Tuning a nanobody against a tick PDZ domain

The target is a PDZ domain-containing protein from hard ticks (Ixodidae), possibly just one domain of it: MDGRMRVTVRRTKPVLGIAIEGGNNTSQQLPRIISIHDSGAASEAGGLQTGHVILEVQGVSTRRMSHGHVAKMIADAYYGSPGGVSLLVGQGPARPRRQSVMIVDD

The starting binder is a nanobody: QVQLQESGGGLVQPGGSLRLSCAASGSFSSDAVMGWYRQAPGKQREPVAISEVNLPPYYAEPVKGRFTISRDNAQNKVYLQMNSLKPEDTAVYYCWLYDFRGSSESWGQGTQVTVSS

The two are predicted to dock like this:
């Protein structure tokens, strides 16, 4: 089980309420959700969590998207249609560095 | 209670520019979302530009490249710079604020923008 799930955040609230980091042009090459506002549509929809990697936006893979491209596509999808934005999310290939393990050699 | 006060509307010729301003006062969180909606006669109110703090601004397709939203957080103001105006931009423009704290929307009274030769 790869832990992937599709979440559709319909425009049930006036605002989406997420923050993301990462993209093809950054060290975090797949975009990741870093916060979800309790009063936004993303929280109300359920299923999304801080730390989720965003694998697709609107059915389009994020592998080749810059941070700005991903963020703009999400905003445009959510605010541009009552159907909202569809995200495929998962834990990704691996979480970036668990804080419990660090290789200290130097 | 949040109060929103718009200014800057008016009559302008096609191709002209206007800058709308909105001052927000009252109690709301610093991450409140602000934006502009418009309503043309006989149509439903529609979003024009929305500035959610952690995302790039949203612009409705008919205004992309022509309109720019900006915020002055020190003065709690939001602006809409409208360039290359067209007759189809004629509408009442409403300042809008969403406060996450109360999951509540606030609206200004609206300012008329008329684009006509």
């Amino acid at each position: 089980m790869d832990g992937r799930m599709r979440v559709t955040v319909r425009r049930t609230k006036p605002v989406l309420g997420i923050a993301i980091e990462g993209g093809n042009n950054t060290s975090q090459q797949l975009p990741r959700i870093i916060s979800i506002h309790d009063s936004g549509a993303a929280s109300e929809a359920g299923g999304l969590q801080t730390g989720h990697v965003i694998l697709e936006v609107q059915g389009v893979s994020t592998r080749r998207m810059s941070h700005g491209h991903v963020a703009k596509m999400i905003a445009d999808a959510y605010y541009g249609s009552p159907g909202g934005v569809s995200l495929l999310v998962g834990q990704g290939p691996a979480r970036p560095r668990r804080q419990s393990v660090m290789i200290v050699d130097d | 209670q949040v109060q929103l006060q718009e200014s800057g509307g008016g009559l302008v010729q096609p191709g002209g520019s206007l800058r709308l301003s909105c001052a927000a006062s009252g109690s709301f969180s610093s991450d409140a979302v602000m934006g502009w909606y418009r309503q043309a006669p006989g149509k439903q109110r529609e979003p024009v530009a929305i500035s959610e703090v952690n995302l790039p601004p949203y612009y409705a397709e008919p205004v992309k490249g022509r309109f720019t939203i900006s915020r002055d957080n020190a003065q709690n103001k939001v602006y809409l710079q409208m360039n290359s105006l067209k007759p189809e931009d004629t509408a009442v423009y409403y300042c809008w604020l969403y406060d996450f704290r109360g999951s509540s929307e606030s609206w200004g009274q609206g300012t008329q923008v008329t684009v006509s030769s």

Residues are numbered sequentially along each chain, not by an antibody scheme. On the target, the site spans a loop from Pro14 to Gly17, a strand from Ile18 to Ile20, a loop bearing His37 and Ser39, and a helical stretch from Gly68 to Gly80. The binder's CDR2 meets the strand, the helix and the first loop, while CDR1 and CDR3 meet both loops.

All structures and outcomes here are computed rather than measured, so they may be mistaken. Each mutant is compared with the baseline, the best design so far.

What happens to affinity when P56I is introduced into the binder's CDR2?

Prediction: Affinity falls. Proline rests against Ala71 and Lys72 of the target helix, whereas isoleucine touches Gly68 and Ala71. The branched side chain may be too bulky for this spot.

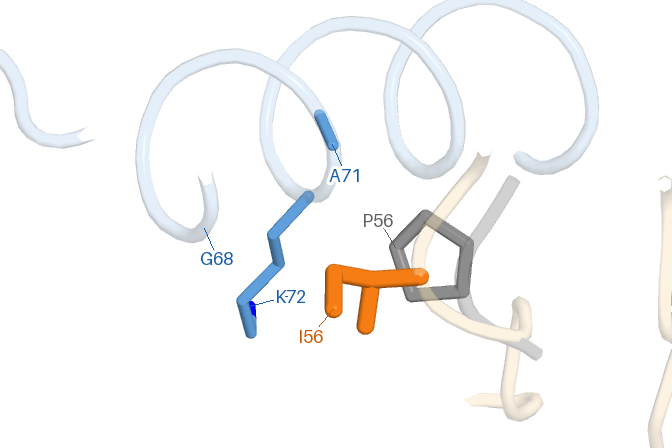
P56I, with the old side chain in gray, the new one in orange, and target Gly68, Ala71 and Lys72 in blue. Here and below, any dashes link polar atoms that lie close in one sampled model; a bond that most other predictions lack is treated as absent in the text.

Is S103G, in CDR3, a help, a hindrance, or neither for binding?

Prediction: A help. Serine only grazes target Lys13 and Ser39, and glycine grazes just Ser39, so the contacts do not explain the gain. S103G joins the baseline.

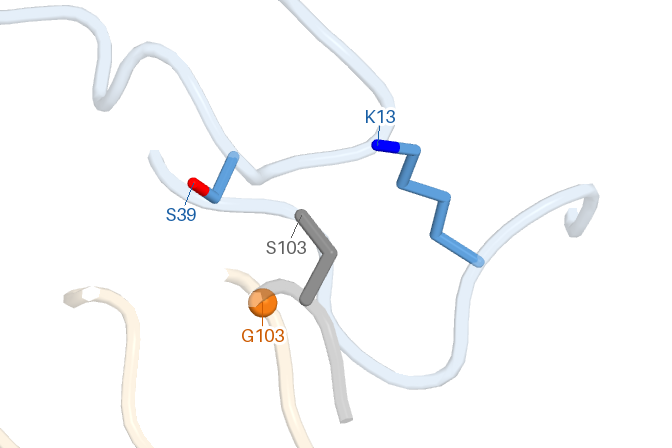
S103G beside target Lys13 and Ser39.

Would V33I in CDR1, together with F100I in CDR3, make the binder better?

Prediction: Probably not; it looks far worse. In the baseline, both residues touch target Val15. The binder's Phe100 also covers target Gly17, His37 and Ser39, and its backbone hydrogen-bonds to Ser39. The mutant cannot be placed reliably on the target. Losing the broad ring is a plausible cause, but either substitution could be responsible.

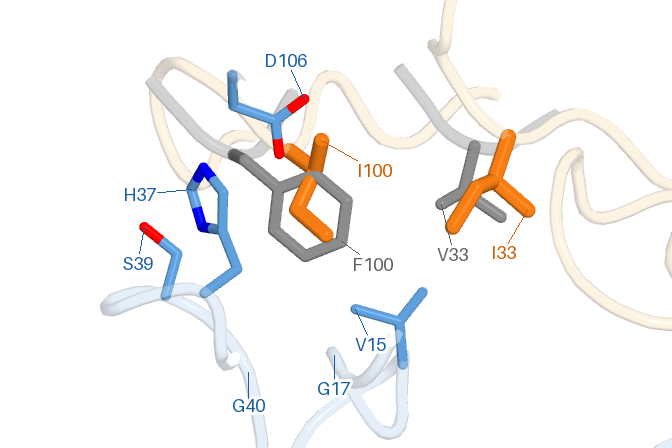
F100I and V33I with target residues including Val15, Gly17, His37 and Ser39.

Does G103D give the target a stronger partner than the baseline?

Prediction: No, a roughly equivalent one. Where glycine skims target Ser39, aspartate forms a salt bridge with target Lys13. The cost of drawing charged groups out of water may cancel the attraction. Gly103 stays.

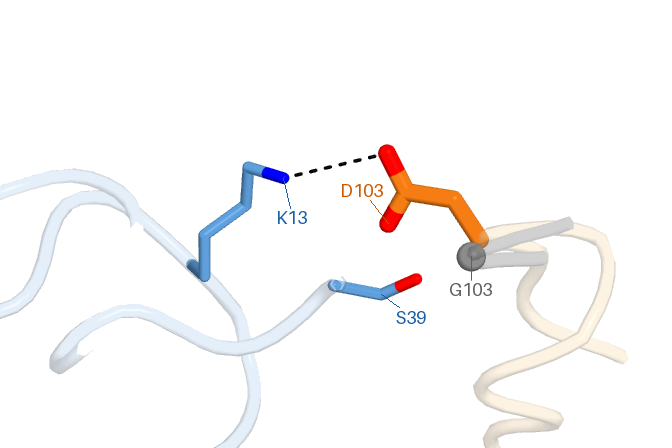
G103D beside target Lys13 and Ser39.

What happens to affinity when F100S and G103I enter CDR3 together?

Prediction: Affinity falls sharply. No dependable bound arrangement emerges. Serine removes the ring that lies across both target loops, while isoleucine adds bulk near target Ser39. Suspicion again falls on the loss of Phe100, though it is not isolated.

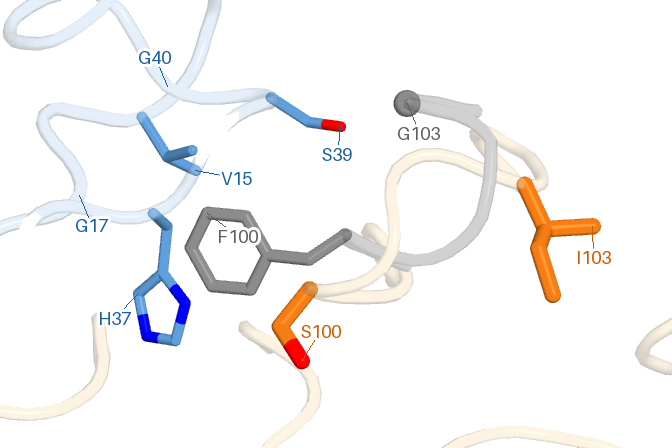
F100S and G103I laid onto the baseline's pose, near target Val15, Gly17, His37 and Ser39.

What is your verdict on L55F in CDR2: a help, a hindrance, or neither?

Prediction: A hindrance. Leucine touches target Ala75, and phenylalanine adds Ala71 and Ile74. However, the binder's Glu52 loses its hydrogen bonds to the backbone of target Leu16 and Gly17, and its Asp31 loses the bond to target His37. The larger ring seems to shift the binder off these polar anchors.

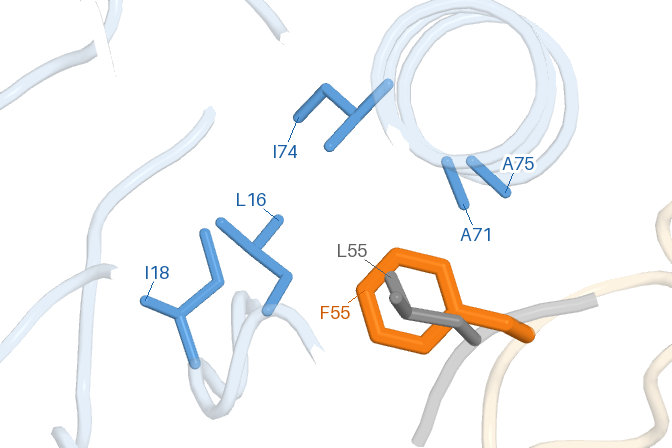
L55F among target Leu16, Ile18, Ala71, Ile74 and Ala75.

Would P56A make the binder better?

Prediction: Probably, yes. Alanine keeps proline's contacts with target Ala71 and Lys72. Given the isoleucine result, a small side chain may sit best against this helix, and removing proline's ring may also relax the binder's loop. P56A joins S103G in the baseline.

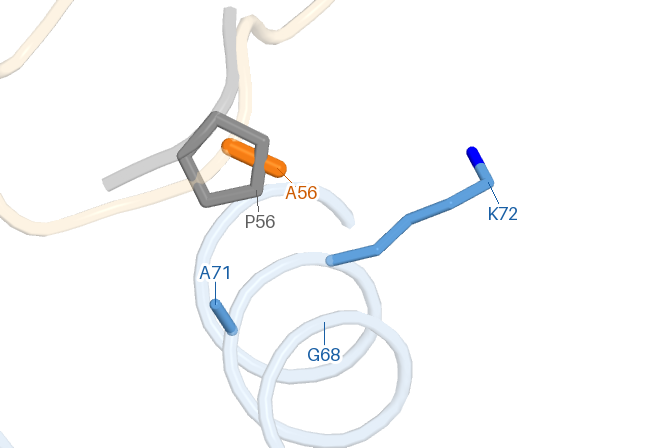
P56A against target Gly68, Ala71 and Lys72.

Do A56D in CDR2 and E105K in CDR3 give the target a stronger partner?

Prediction: No, a much weaker one. Aspartate still touches target Ala71 and Lys72, but forms no salt bridge with that lysine. At binder position 105, lysine gives up most of glutamate's contact with target Pro14. A charge pressed against the helix, the reversed charge in CDR3, or both could be costly.

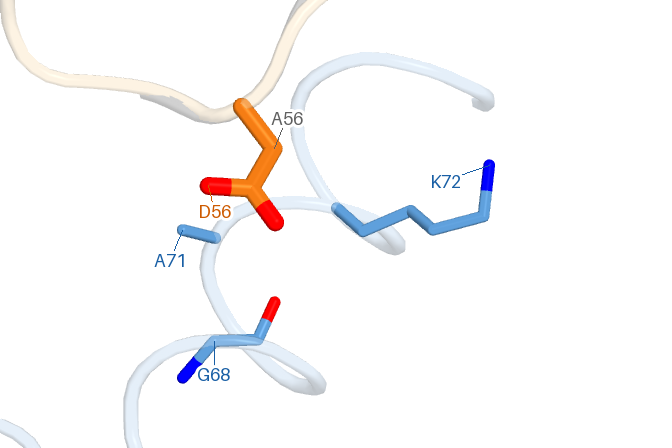
A56D against target Gly68, Ala71 and Lys72.

What happens to affinity when L55I is introduced?

Prediction: Affinity falls steeply. In this baseline, leucine reaches target Ile74 and Ala75, but isoleucine reaches only Ala75. The two are the same size, so branching closer to the backbone probably spoils the fit.

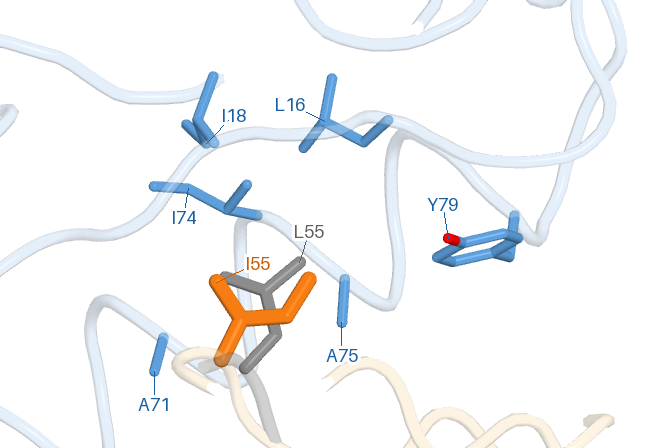
L55I with target residues including Leu16, Ile74 and Ala75.

Is D31T, in CDR1, a help, a hindrance, or neither?

Prediction: Neither, really. Aspartate's hydrogen bond to target His37 gives way to simple contact from threonine, apparently an even trade. The baseline keeps Asp31.

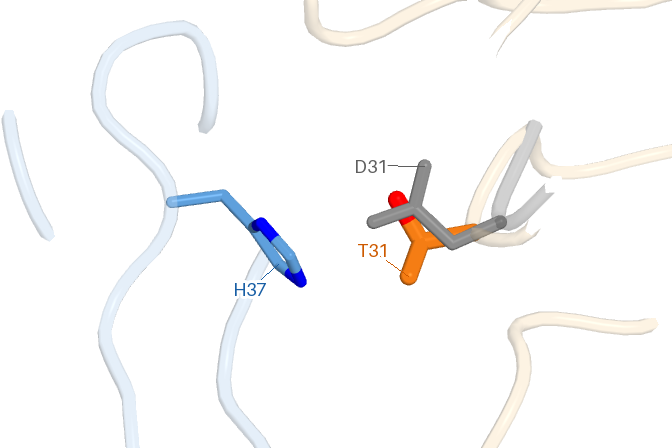
D31T beside target His37.

Would L55Y in CDR2, combined with Y98V in CDR3, improve the binder?

Prediction: Probably not; it looks much worse. The mutant finds no convincing position on the target. Tyrosine may crowd the space where leucine meets target Ile74 and Ala75. Valine removes a ring that lies against target Pro14 and Val15, along with a hydrogen bond to the Ser39 backbone. The two effects cannot be separated.

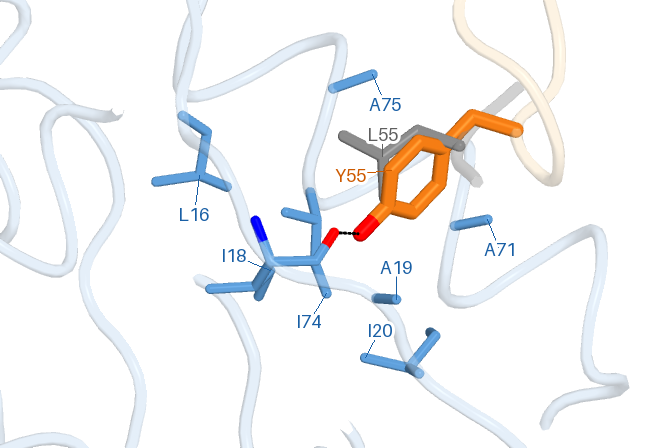
L55Y with target residues including Leu16, Ile18, Ile74 and Ala75.

Do N54G in CDR2 and Y98F in CDR3 give the target a stronger partner than the baseline?

Prediction: Yes, a stronger partner. Asparagine leans on target Ala19, whereas glycine makes a backbone-to-backbone hydrogen bond with Ile20, perhaps because it can approach the strand more closely. Phenylalanine loses tyrosine's hydrogen bond but touches target Pro14, Val15 and Ser39. Elsewhere, the binder's Leu55 gains target Leu16, and its Trp96 loses target Pro14. Neither substitution can take sole credit, and both enter the baseline.

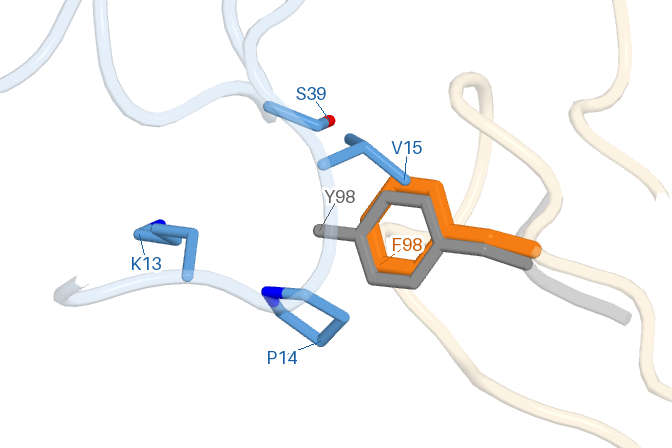
Y98F near target Lys13, Pro14, Val15 and Ser39.

What happens to affinity with D31N and F98I together?

Prediction: Affinity drops a long way. Asparagine scarcely reaches target His37, and isoleucine holds target Val15 but loses Pro14 and Ser39. Despite some new packing elsewhere, hydrogen bonds from binder Glu52 to target Leu16 and from binder Phe100 to target Ser39 disappear. Since position 31 tolerates threonine, the missing ring is the likelier cause.

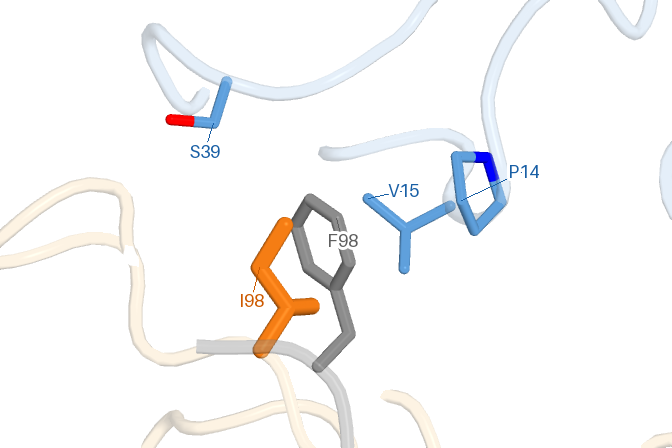
F98I near target Pro14, Val15 and Ser39.

What is your verdict on L55G: a help, a hindrance, or neither?

Prediction: A major hindrance. Leucine bridges target Leu16 and Ile74, while glycine makes no lasting contact. The neighbouring Gly54 also loses its hydrogen bond to target Ile20, suggesting that leucine holds this part of CDR2 in place.

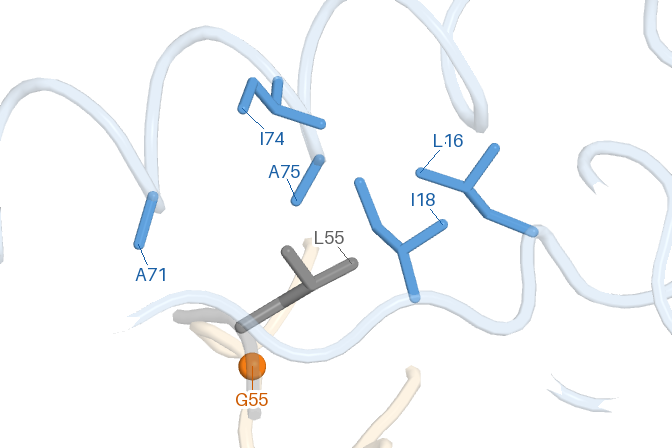
L55G among target Leu16, Ile18, Ala71, Ile74 and Ala75.

Would D31A make the binder better?

Prediction: Probably not; it looks about unchanged. Alanine gives up the hydrogen bond to target His37 and only brushes that residue. As with threonine, this suggests the bond contributes little. Asp31 stays.

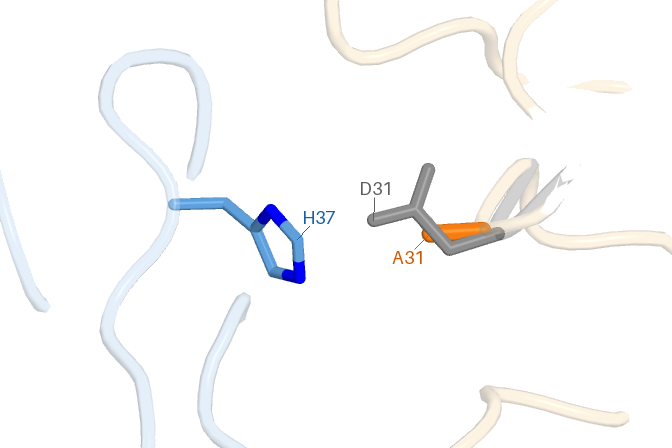
D31A beside target His37.

Do F100Y and G103D give the target a stronger partner?

Prediction: No, a comparable one. Tyrosine keeps phenylalanine's contacts with target Val15, Gly17 and His37 and its backbone hydrogen bond to Ser39. Both new residues press against Ser39, and aspartate again pairs with target Lys13. The extra contacts bring no clear gain, so the baseline stands.

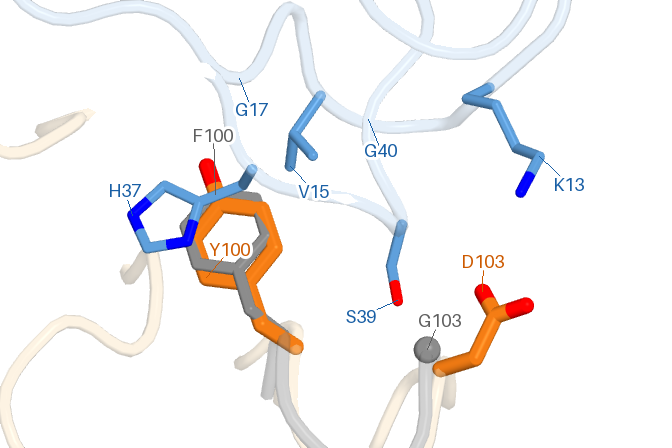
F100Y and G103D near target Lys13, Val15, Gly17, His37 and Ser39.

The best design overall carries N54G, P56A, Y98F and S103G, has a confidently modelled interface, and is predicted to be far better than the start: QVQLQESGGGLVQPGGSLRLSCAASGSFSSDAVMGWYRQAPGKQREPVAISEVGLAPYYAEPVKGRFTISRDNAQNKVYLQMNSLKPEDTAVYYCWLFDFRGGSESWGQGTQVTVSS

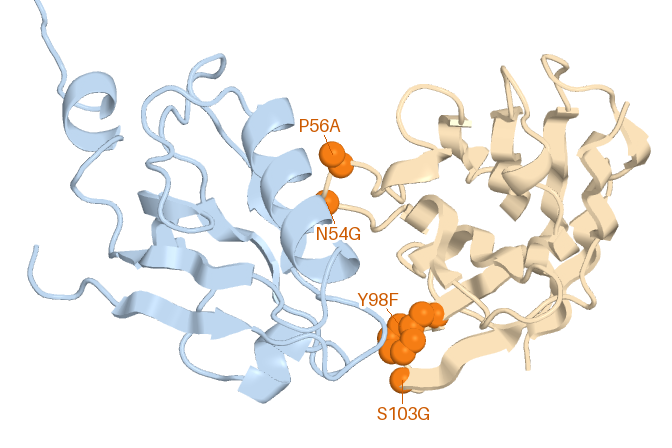
The final complex, with the target in pale blue, the binder in pale orange, and side chains that differ from the start as orange spheres.

What does this target want from a binder? In CDR2, the predictions favor leucine at 55, between target Leu16 and Ile74, and a small, uncharged residue at 56 against the helix. Glycine at 54 bonds to the target strand, though its benefit is seen only alongside Y98F. The binder's Glu52 bonds to the target's Leu16 and Gly17 backbone and to Tyr79, while its Ile50, Tyr58 and Lys64 meet the helix; these four positions are untested.

In CDR3, the predictions favor aromatic rings over the target loops: phenylalanine at 98, and phenylalanine or tyrosine at 100. Glycine or aspartate suits 103, and position 31 in CDR1 accepts aspartate, threonine or alanine. They disfavor enlarging, rebranching or removing the side chain at 55, and adding bulk at 56. On the evidence of paired substitutions only, they also disfavor losing either of those rings, or combining Asp56 with Lys105. Overall, close fit appears to matter more here than an extra salt bridge.